Fitting a nanobody to a helical face of a DUF2249 protein

The site on this DUF2249 domain-containing protein from Xanthomonadaceae mixes greasy and charged chemistry. Its helices expose leucines and a methionine beside acidic and basic side chains, so a binder must cover nonpolar surface without leaving nearby charges short of water or a partner. All structures and binding outcomes here are computed rather than measured, and may be mistaken.

Target sequence: MRIRLDLRHLPPPEPMERILDALSTLAPGQWLDASTPMRPLPLWSLLGRDGFAWRLLEDAPGHARMAIWQRGDAAASVSVEASAPP

Starting nanobody (VHH) sequence: QVQLQESGGGLVQAGGSLRLSCAASGTLSRIRSTGWYRQAPGKERELVASIFGNGNTNYADSVKGRFTISRDNAKNTVYLQMNSLKPEDTAVYYCAVEKYNLLNLDEDILYWGQGTQVTVSS

Modelled complex:
């Protein structure tokens, strides 16, 4: 199940705040599809620490798009692969 | 900015059961985990059980198989079911909430309840 967040219109630090809030309630089988104005570089080490997997879906000026799910969540991983652009 | 209210402590005979509750209020965004810690007189506070946003749980070895942590998201409440209680479980039990820290992602913010006494008589 995809949870879509388009955060490109928000000033720092609001995109990070929204992502962290969504992660705090992310359930099995869910994945976060987040768009931000820039890659949220400080997020990557936190995701690794807390057992999240992620994949950049798009990385262009003004648009970083990423999928985030729980590492080892097969249902979420399959859903990400089915929904990700080629 | 998080307030935690524990309840359910008390005096119980060895082999008995208690259920602790922790109701959370205030700003409940960006919660990493909620858990129970305990501190016996003269000892350091130790983790008993924790539950994360994804439902994963973690238990101290000394309580595995006897204690169960659970969560009711509709009530913003976390429970600790304590079965087969032993005198060595006697301690003040604290609820704690761990939030992500926007100012320093390397260092989570901890909020503590006031504690509730659990006393297990032999």
């Amino acid at each position: 199940m995809r949870i879509r967040l388009d955060l490109r219109h928000l000033p720092p630090p609001e995109p990070m705040e929204r992502i962290l809030d969504a992660l705090s309630t992310l359930a099995p089988g869910q994945w976060l599809d987040a768009s931000t104005p820039m890659r949220p570089l400080p997020l990557w080490s936190l995701l690794g620490r807390d057992g999240f997997a992620w994949r950049l879906l798009e990385d262009a000026p003004g648009h970083a798009r990423m999928a985030i799910w729980q590492r080892g969540d097969a249902a979420a991983s399959v859903s990400v692969e089915a929904s990700a652009p080629p | 900015q998080v307030q935690l209210q524990e309840s359910g402590g008390g005096l119980v005979q060895a082999g008995g059961s208690l259920r602790l509750s922790c109701a959370a209020s205030g700003t409940l965004s960006r919660i990493r985990s909620t858990g129970w810690y305990r501190q016996a007189p003269g000892k350091e506070r130790e983790l008993v059980a924790s539950i994360f946003g994804n439902g994963n749980t973690n238990y101290a070895d000394s309580v595995k198989g006897r204690f169960t942590i659970s969560r009711d998201n509709a009530k913003n409440t976390v429970y600790l079911q304590m079965n087969s209680l032993k005198p060595e479980d006697t301690a003040v039990y604290y609820c704690a909430v761990e939030k992500y820290n926007l100012l320093n992602l390397d260092e989570d913010i901890l909020y503590w309840g006031q504690g509730t006494q659990v006393t297990v008589s032999s």

Numbering runs sequentially along each chain and follows no antibody scheme. Mutations are always in the binder, and each mutant is built on and compared with the best design so far.

We begin with Arg30His in CDR1. Arg30 lies against the target's Glu17, Leu20 and Asp21, with a salt bridge to Glu17 and a backbone hydrogen bond to Asp21. Upon this mutation, the complex is predicted to form less readily. The mutant has no reliable placement on the target. Histidine is shorter and mostly uncharged, so it may fall short on this acidic stretch. Arg30 stays.

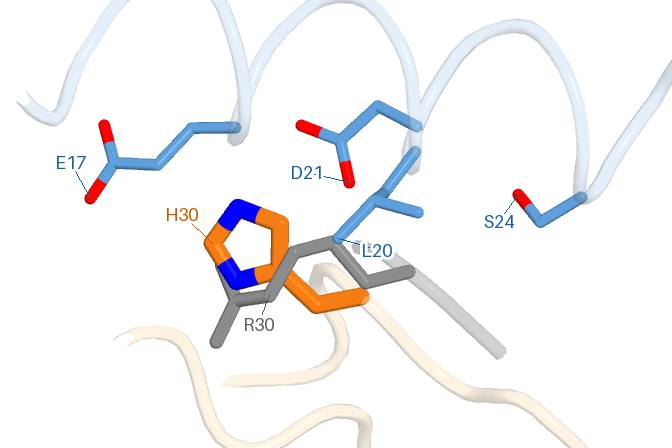
Arg30His by the target's Glu17, Leu20 and Asp21, with the old side chain gray, the new one orange and target residues blue. These views use one predicted model apiece and draw its polar contacts as dashes; the text goes by what most predictions agree on, which may be fewer bonds.

Ser29Arg/Leu103Phe changes a CDR1 serine that grazes the target's Asp21 and a CDR3 leucine with no lasting contact. The pair boosts predicted affinity. Arg29 forms salt bridges to the target's Glu17 and Asp21, despite lying near its Arg18, while Phe103 makes no lasting contact either. Charge pairing is the likely explanation, though neither mutation is tested alone. Both are carried forward.

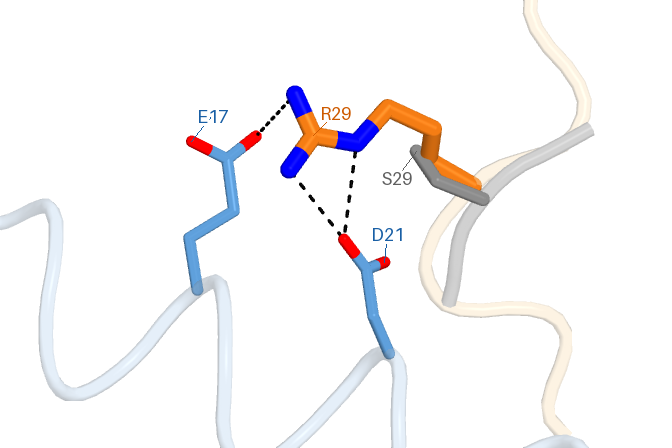
Ser29Arg with the target's Glu17 and Asp21.

Arg30Tyr/Leu102Val replaces the arginine bridging to the target's Glu17 and a CDR3 leucine resting on its Met16 and Glu17. Under this pair, predicted affinity holds steady. Tyr30 hydrogen-bonds to Glu17, Val102 keeps the leucine's partners, and the binder's Leu105 reaches the target's Leu43. Both mutations could be harmless, or their effects could cancel. Neither is adopted here.

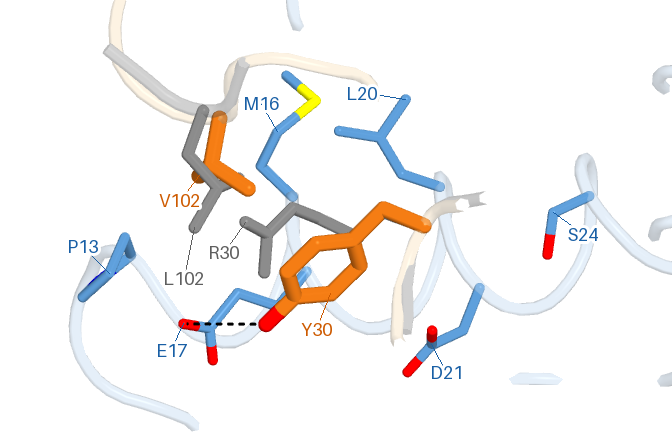
Arg30Tyr/Leu102Val with the target's Met16, Glu17, Leu20 and Asp21.

Next comes Ile31His/Tyr100Ile. Ile31 in CDR1 only brushes the target's Ser24, whereas Tyr100 in CDR3 sits on its Leu20 and Leu46 and hydrogen-bonds to Asp50. The computed effect on binding is strongly negative, and the pair is dropped. No trustworthy arrangement of the complex emerges. Isoleucine cannot supply tyrosine's combination of ring and hydroxyl, a plausible cause, but His31 may contribute.

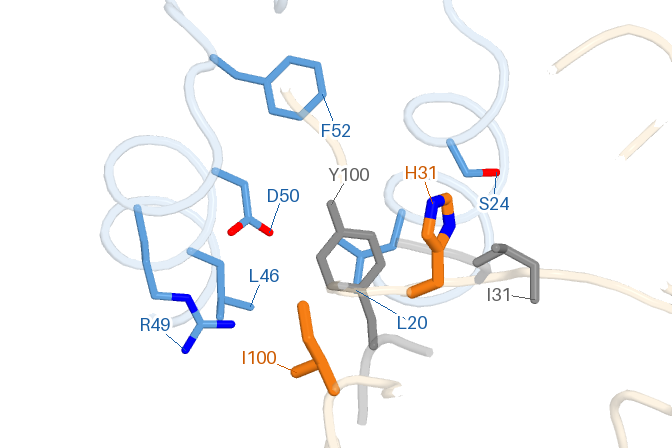
Ile31His/Tyr100Ile with the target's Leu20, Ser24, Leu46 and Asp50.

Tyr100Met/Asp108Gln alters the same tyrosine along with a CDR3 aspartate that forms a salt bridge to the target's Arg49. For the complex, this is predicted to be a sharply affinity-reducing change, and it is discarded. Again the binder's position is uncertain. Both mutants lacking Tyr100 fare badly, which suggests an anchoring role, although each carries a second mutation.

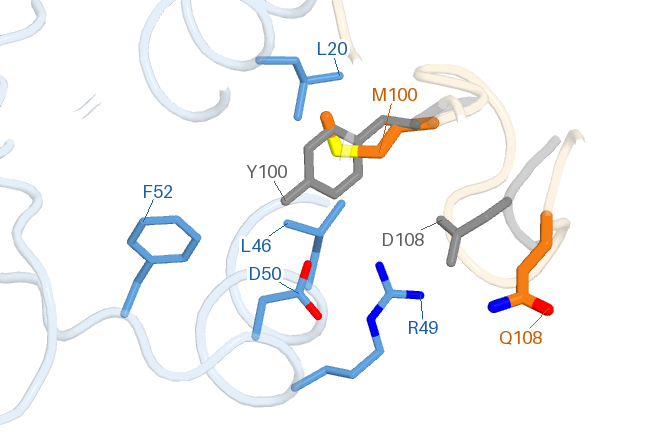
Tyr100Met/Asp108Gln, laid onto the earlier design's pose, with the target's Leu20, Leu46, Arg49 and Asp50.

Leu102Tyr/Asp108Gln changes the leucine on the target's Met16 and Glu17 and the aspartate paired with its Arg49. Upon these mutations, the modelled complex forms less readily. Tyr102 reaches the target's Pro13 and hydrogen-bonds to Glu17, but the binder's Arg29 and Arg30 lose their salt bridges to that glutamate, and Gln108 hardly meets Arg49. The cost cannot be assigned to either mutation, and neither is kept.

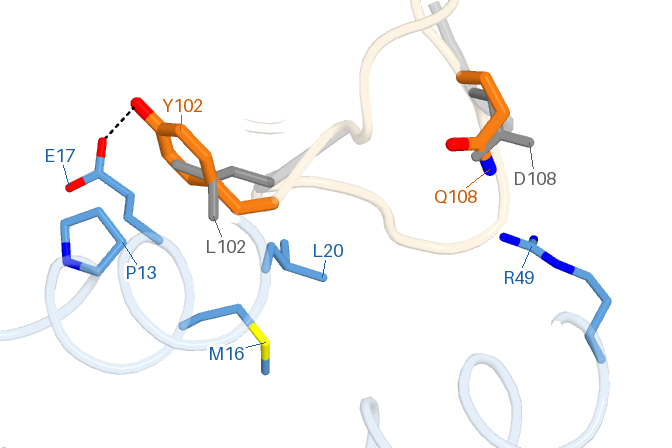
Leu102Tyr/Asp108Gln with the target's Pro13, Met16, Glu17 and Arg49.

Glu107Ile replaces a CDR3 residue with no persistent target contact. The mutation spares predicted affinity. Isoleucine also stays clear of the target, which probably explains why so large a chemical change matters so little. Glu107 remains.

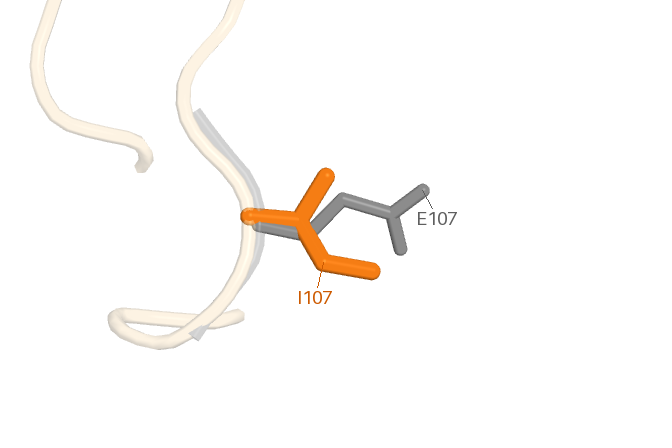
Glu107Ile, with no target residue close enough to draw.

Leu102Val now appears alone, shortening the side chain on the target's Met16 and Glu17. Under this mutation, predicted affinity goes up substantially, and Val102 joins the best design so far. Valine adds contact with the target's Pro13, and the binder's Leu105 gains Leu43, while Arg29 and Arg30 give up their salt bridges to Glu17. The loop may settle more snugly on the nonpolar surface, outweighing those losses. In hindsight, Tyr30 seems to have cancelled this benefit in the earlier pair.

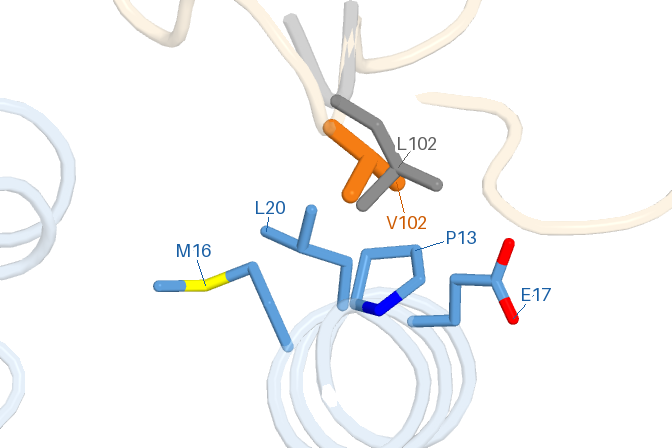
Leu102Val with the target's Pro13, Met16 and Glu17.

Asp108Lys reverses the charge of the residue bridging to the target's Arg49. The predicted effect on binding is strongly negative. Lys108 finds no stable partner, and although the binder's Asp106 takes over the pairing with Arg49, its Asn54 loses a hydrogen bond to the target's Gln70. Repulsion between lysine and Arg49 is a likely cause. Asp108 is retained.

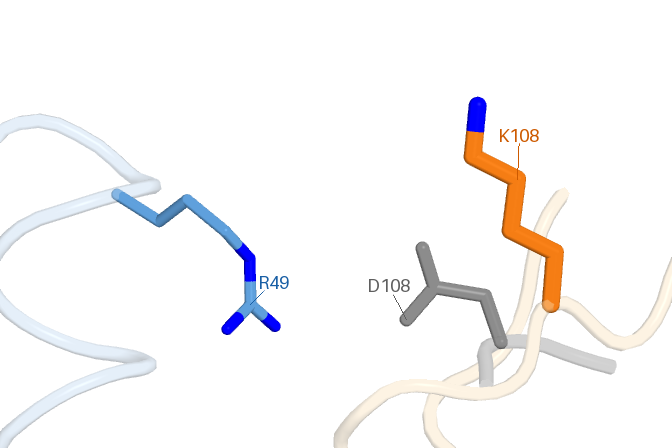
Asp108Lys with the target's Arg49.

Gly53His adds a side chain in CDR2, where glycine scarcely reaches the target's Ser24. In the modelled complex, this is an affinity-enhancing change, and it is carried forward. His53 rests against the target's Ser24 and Phe52, and the binder's own Phe52 now meets the target's Asp50. The ring probably fills space that glycine leaves empty, enough to offset the loss of the backbone hydrogen bond from the binder's Arg30 to the target's Asp21.

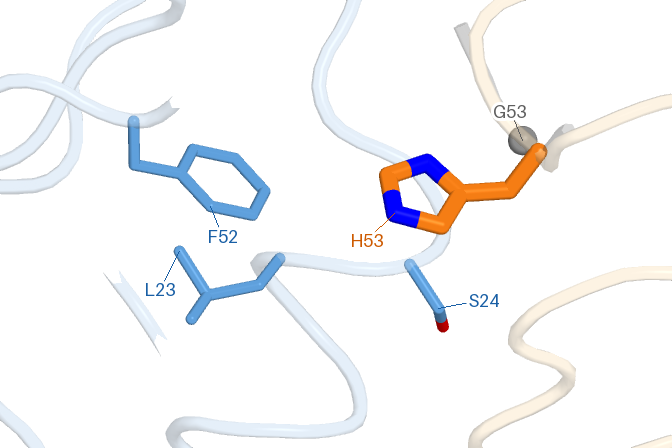
Gly53His with the target's Leu23, Ser24 and Phe52.

Ile31Ser changes the CDR1 residue in glancing contact with the target's Ser24. Upon this mutation, the complex is expected to form less readily, so Ile31 stays. Serine touches Ser24 just as lightly, and the contacts do not explain the result. Isoleucine may help support the loop's shape.

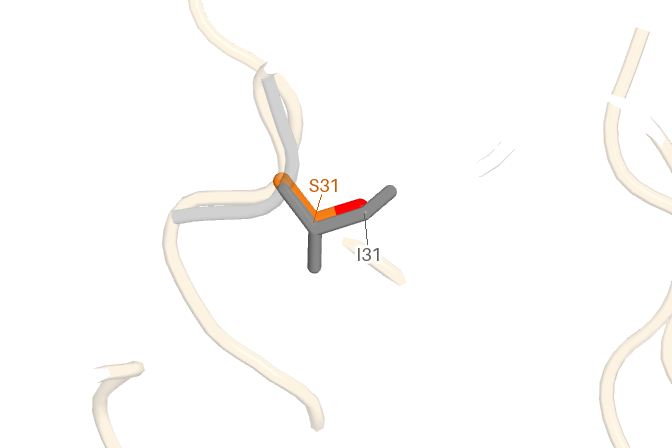
Ile31Ser, with no target residue near enough to show.

Val102Met lengthens the side chain lying on the target's Pro13, Met16 and Glu17. The mutation leaves predicted affinity about where it was. Methionine keeps Pro13 and Glu17 but loses Met16, while the binder's Arg30 regains its salt bridge to Glu17. Since this flexible chain does as well as valine, small size alone is unlikely to explain valine's advantage over leucine. Val102 remains.

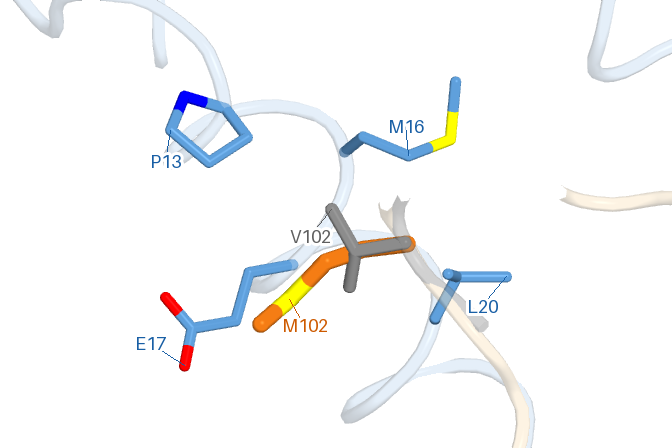
Val102Met with the target's Pro13, Met16 and Glu17.

Asn54Leu/Asp106Thr replaces the CDR2 asparagine hydrogen-bonded to the target's Gln70 and a CDR3 aspartate on the fringe of its Ser45 and Arg49. Under this pair, computed affinity goes down steeply. Leu54 lies against the target's Phe52 and Gln70 but cannot make the side-chain hydrogen bond, Thr106 loses touch, and the binder's Arg29 no longer bridges to the target's Asp21. Lost polar pairing may be responsible, though the two mutations cannot be separated. Both are dropped.

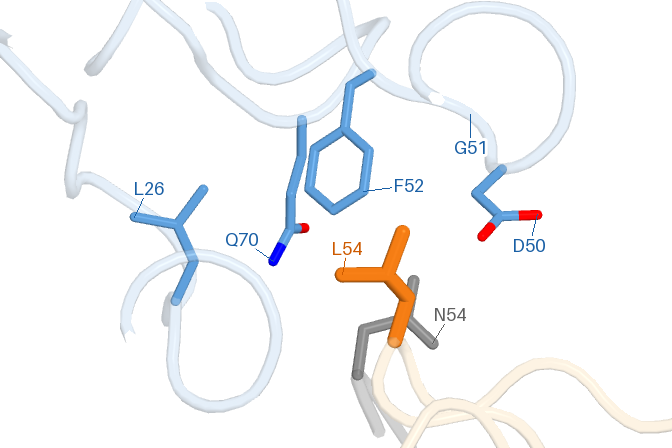
Asn54Leu with the target's Phe52 and Gln70.

Arg30Asn shortens the residue spanning the target's Glu17, Leu20 and Asp21. Its predicted effect on binding is negative. Asparagine keeps Leu20 and Asp21 and hydrogen-bonds to the latter's backbone, but no longer reaches Glu17. Arginine's length and charge probably both suit this acidic surface, even without a steady salt bridge. Arg30 is kept.

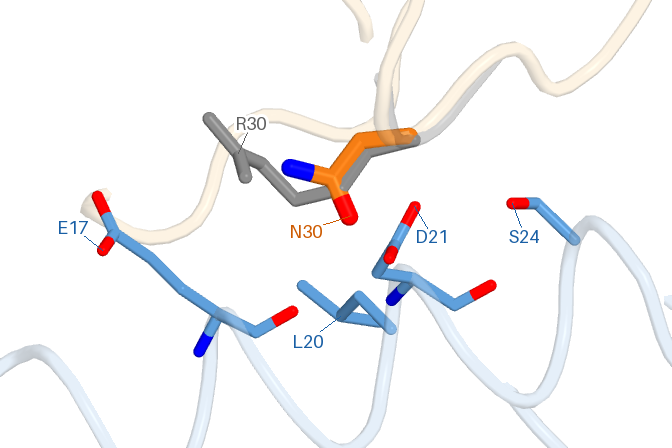
Arg30Asn with the target's Glu17, Leu20 and Asp21.

Phe52Asn changes the binder's CDR2 phenylalanine, which leans on the target's Asp50. For the complex, this is predicted to be a strongly affinity-reducing change, and it is discarded. Asparagine makes no lasting contact. The ring's modest contact hardly accounts for so large a loss, so it may also brace the neighbouring loops.

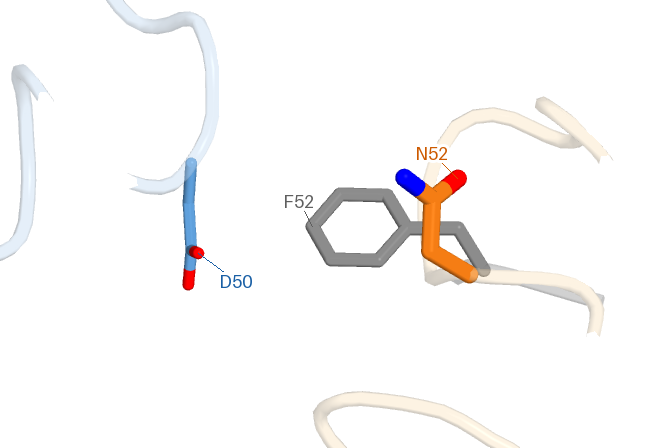
The binder's Phe52Asn with the target's Asp50.

Asp108Asn removes the charge that pairs with the target's Arg49 while preserving the residue's shape. Upon this mutation, the modelled complex forms about as readily. The salt bridge disappears, and the binder's Leu105 gains a backbone hydrogen bond to Arg49, perhaps compensating. Taken with the lysine mutant, this suggests that avoiding positive charge here matters more than keeping the bridge. Asp108 stays.

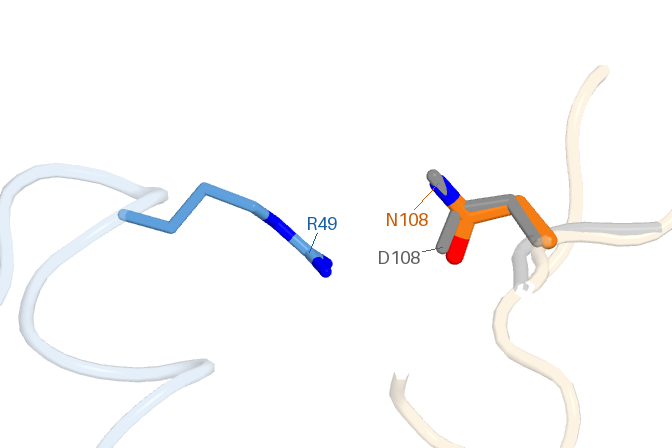
Asp108Asn with the target's Arg49.

Phe103Tyr adds a hydroxyl to a CDR3 ring that by now rests on the target's Pro13. The mutation spares predicted affinity. Tyrosine makes the same contact, so the hydroxyl seems neither to help nor to hinder. Phe103 remains.

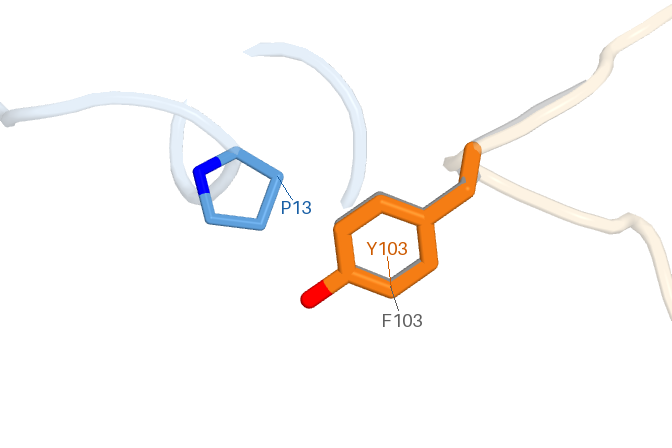
Phe103Tyr with the target's Pro13.

Arg30Tyr/Phe103Tyr changes the arginine along the target's Glu17, Leu20 and Asp21 and the ring on its Pro13. Under this pair, predicted affinity goes down, and neither mutation is kept. Both tyrosines preserve those contacts, and Tyr30 adds a hydrogen bond to Glu17. Because Phe103Tyr alone is neutral, the loss points to position 30, where a hydrogen bond apparently cannot replace a flexible, charged side chain.

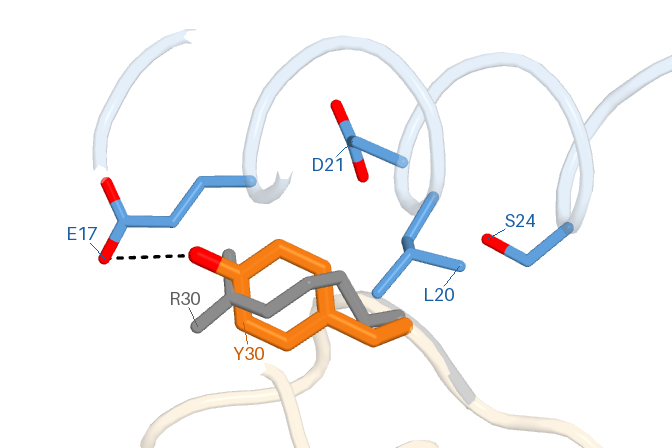
Arg30Tyr with the target's Glu17, Leu20 and Asp21.

The best design overall carries Ser29Arg/Gly53His/Leu102Val/Leu103Phe. Its interface is modelled with confidence, and it is predicted to bind far better than the starting nanobody.

Final sequence: QVQLQESGGGLVQAGGSLRLSCAASGTLRRIRSTGWYRQAPGKERELVASIFHNGNTNYADSVKGRFTISRDNAKNTVYLQMNSLKPEDTAVYYCAVEKYNVFNLDEDILYWGQGTQVTVSS

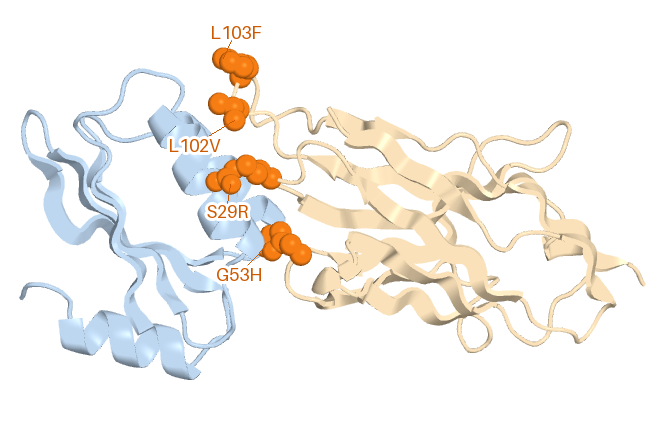
The whole final complex, with the target pale blue, the binder pale orange and side chains that differ from the start as orange spheres.

Against this target, the predictions favor a nonpolar CDR3 core bordered by matched polar groups. Tyr100 covers the target's Leu20 and Leu46 while hydrogen-bonding to Asp50. Valine or methionine at binder position 102 and phenylalanine or tyrosine at 103 suit the area around the target's Pro13, and the binder's Leu105, never varied, covers the target's Met16, Pro42, Leu43 and Leu46. In CDR1, arginines at 29 and 30 face the target's acidic helix, and Arg32, also never varied, bridges to its Asp50. In CDR2, the predictions favor rings at 52 and 53 and, less certainly, asparagine at 54 for the target's Gln70. Binder position 108 accepts aspartate or asparagine.

The predictions argue against lysine opposite the target's Arg49, against histidine, asparagine or tyrosine at binder position 30, and against small polar replacements for the binder's Ile31 or Phe52. They also caution against giving up Tyr100, though that evidence comes only from double mutants.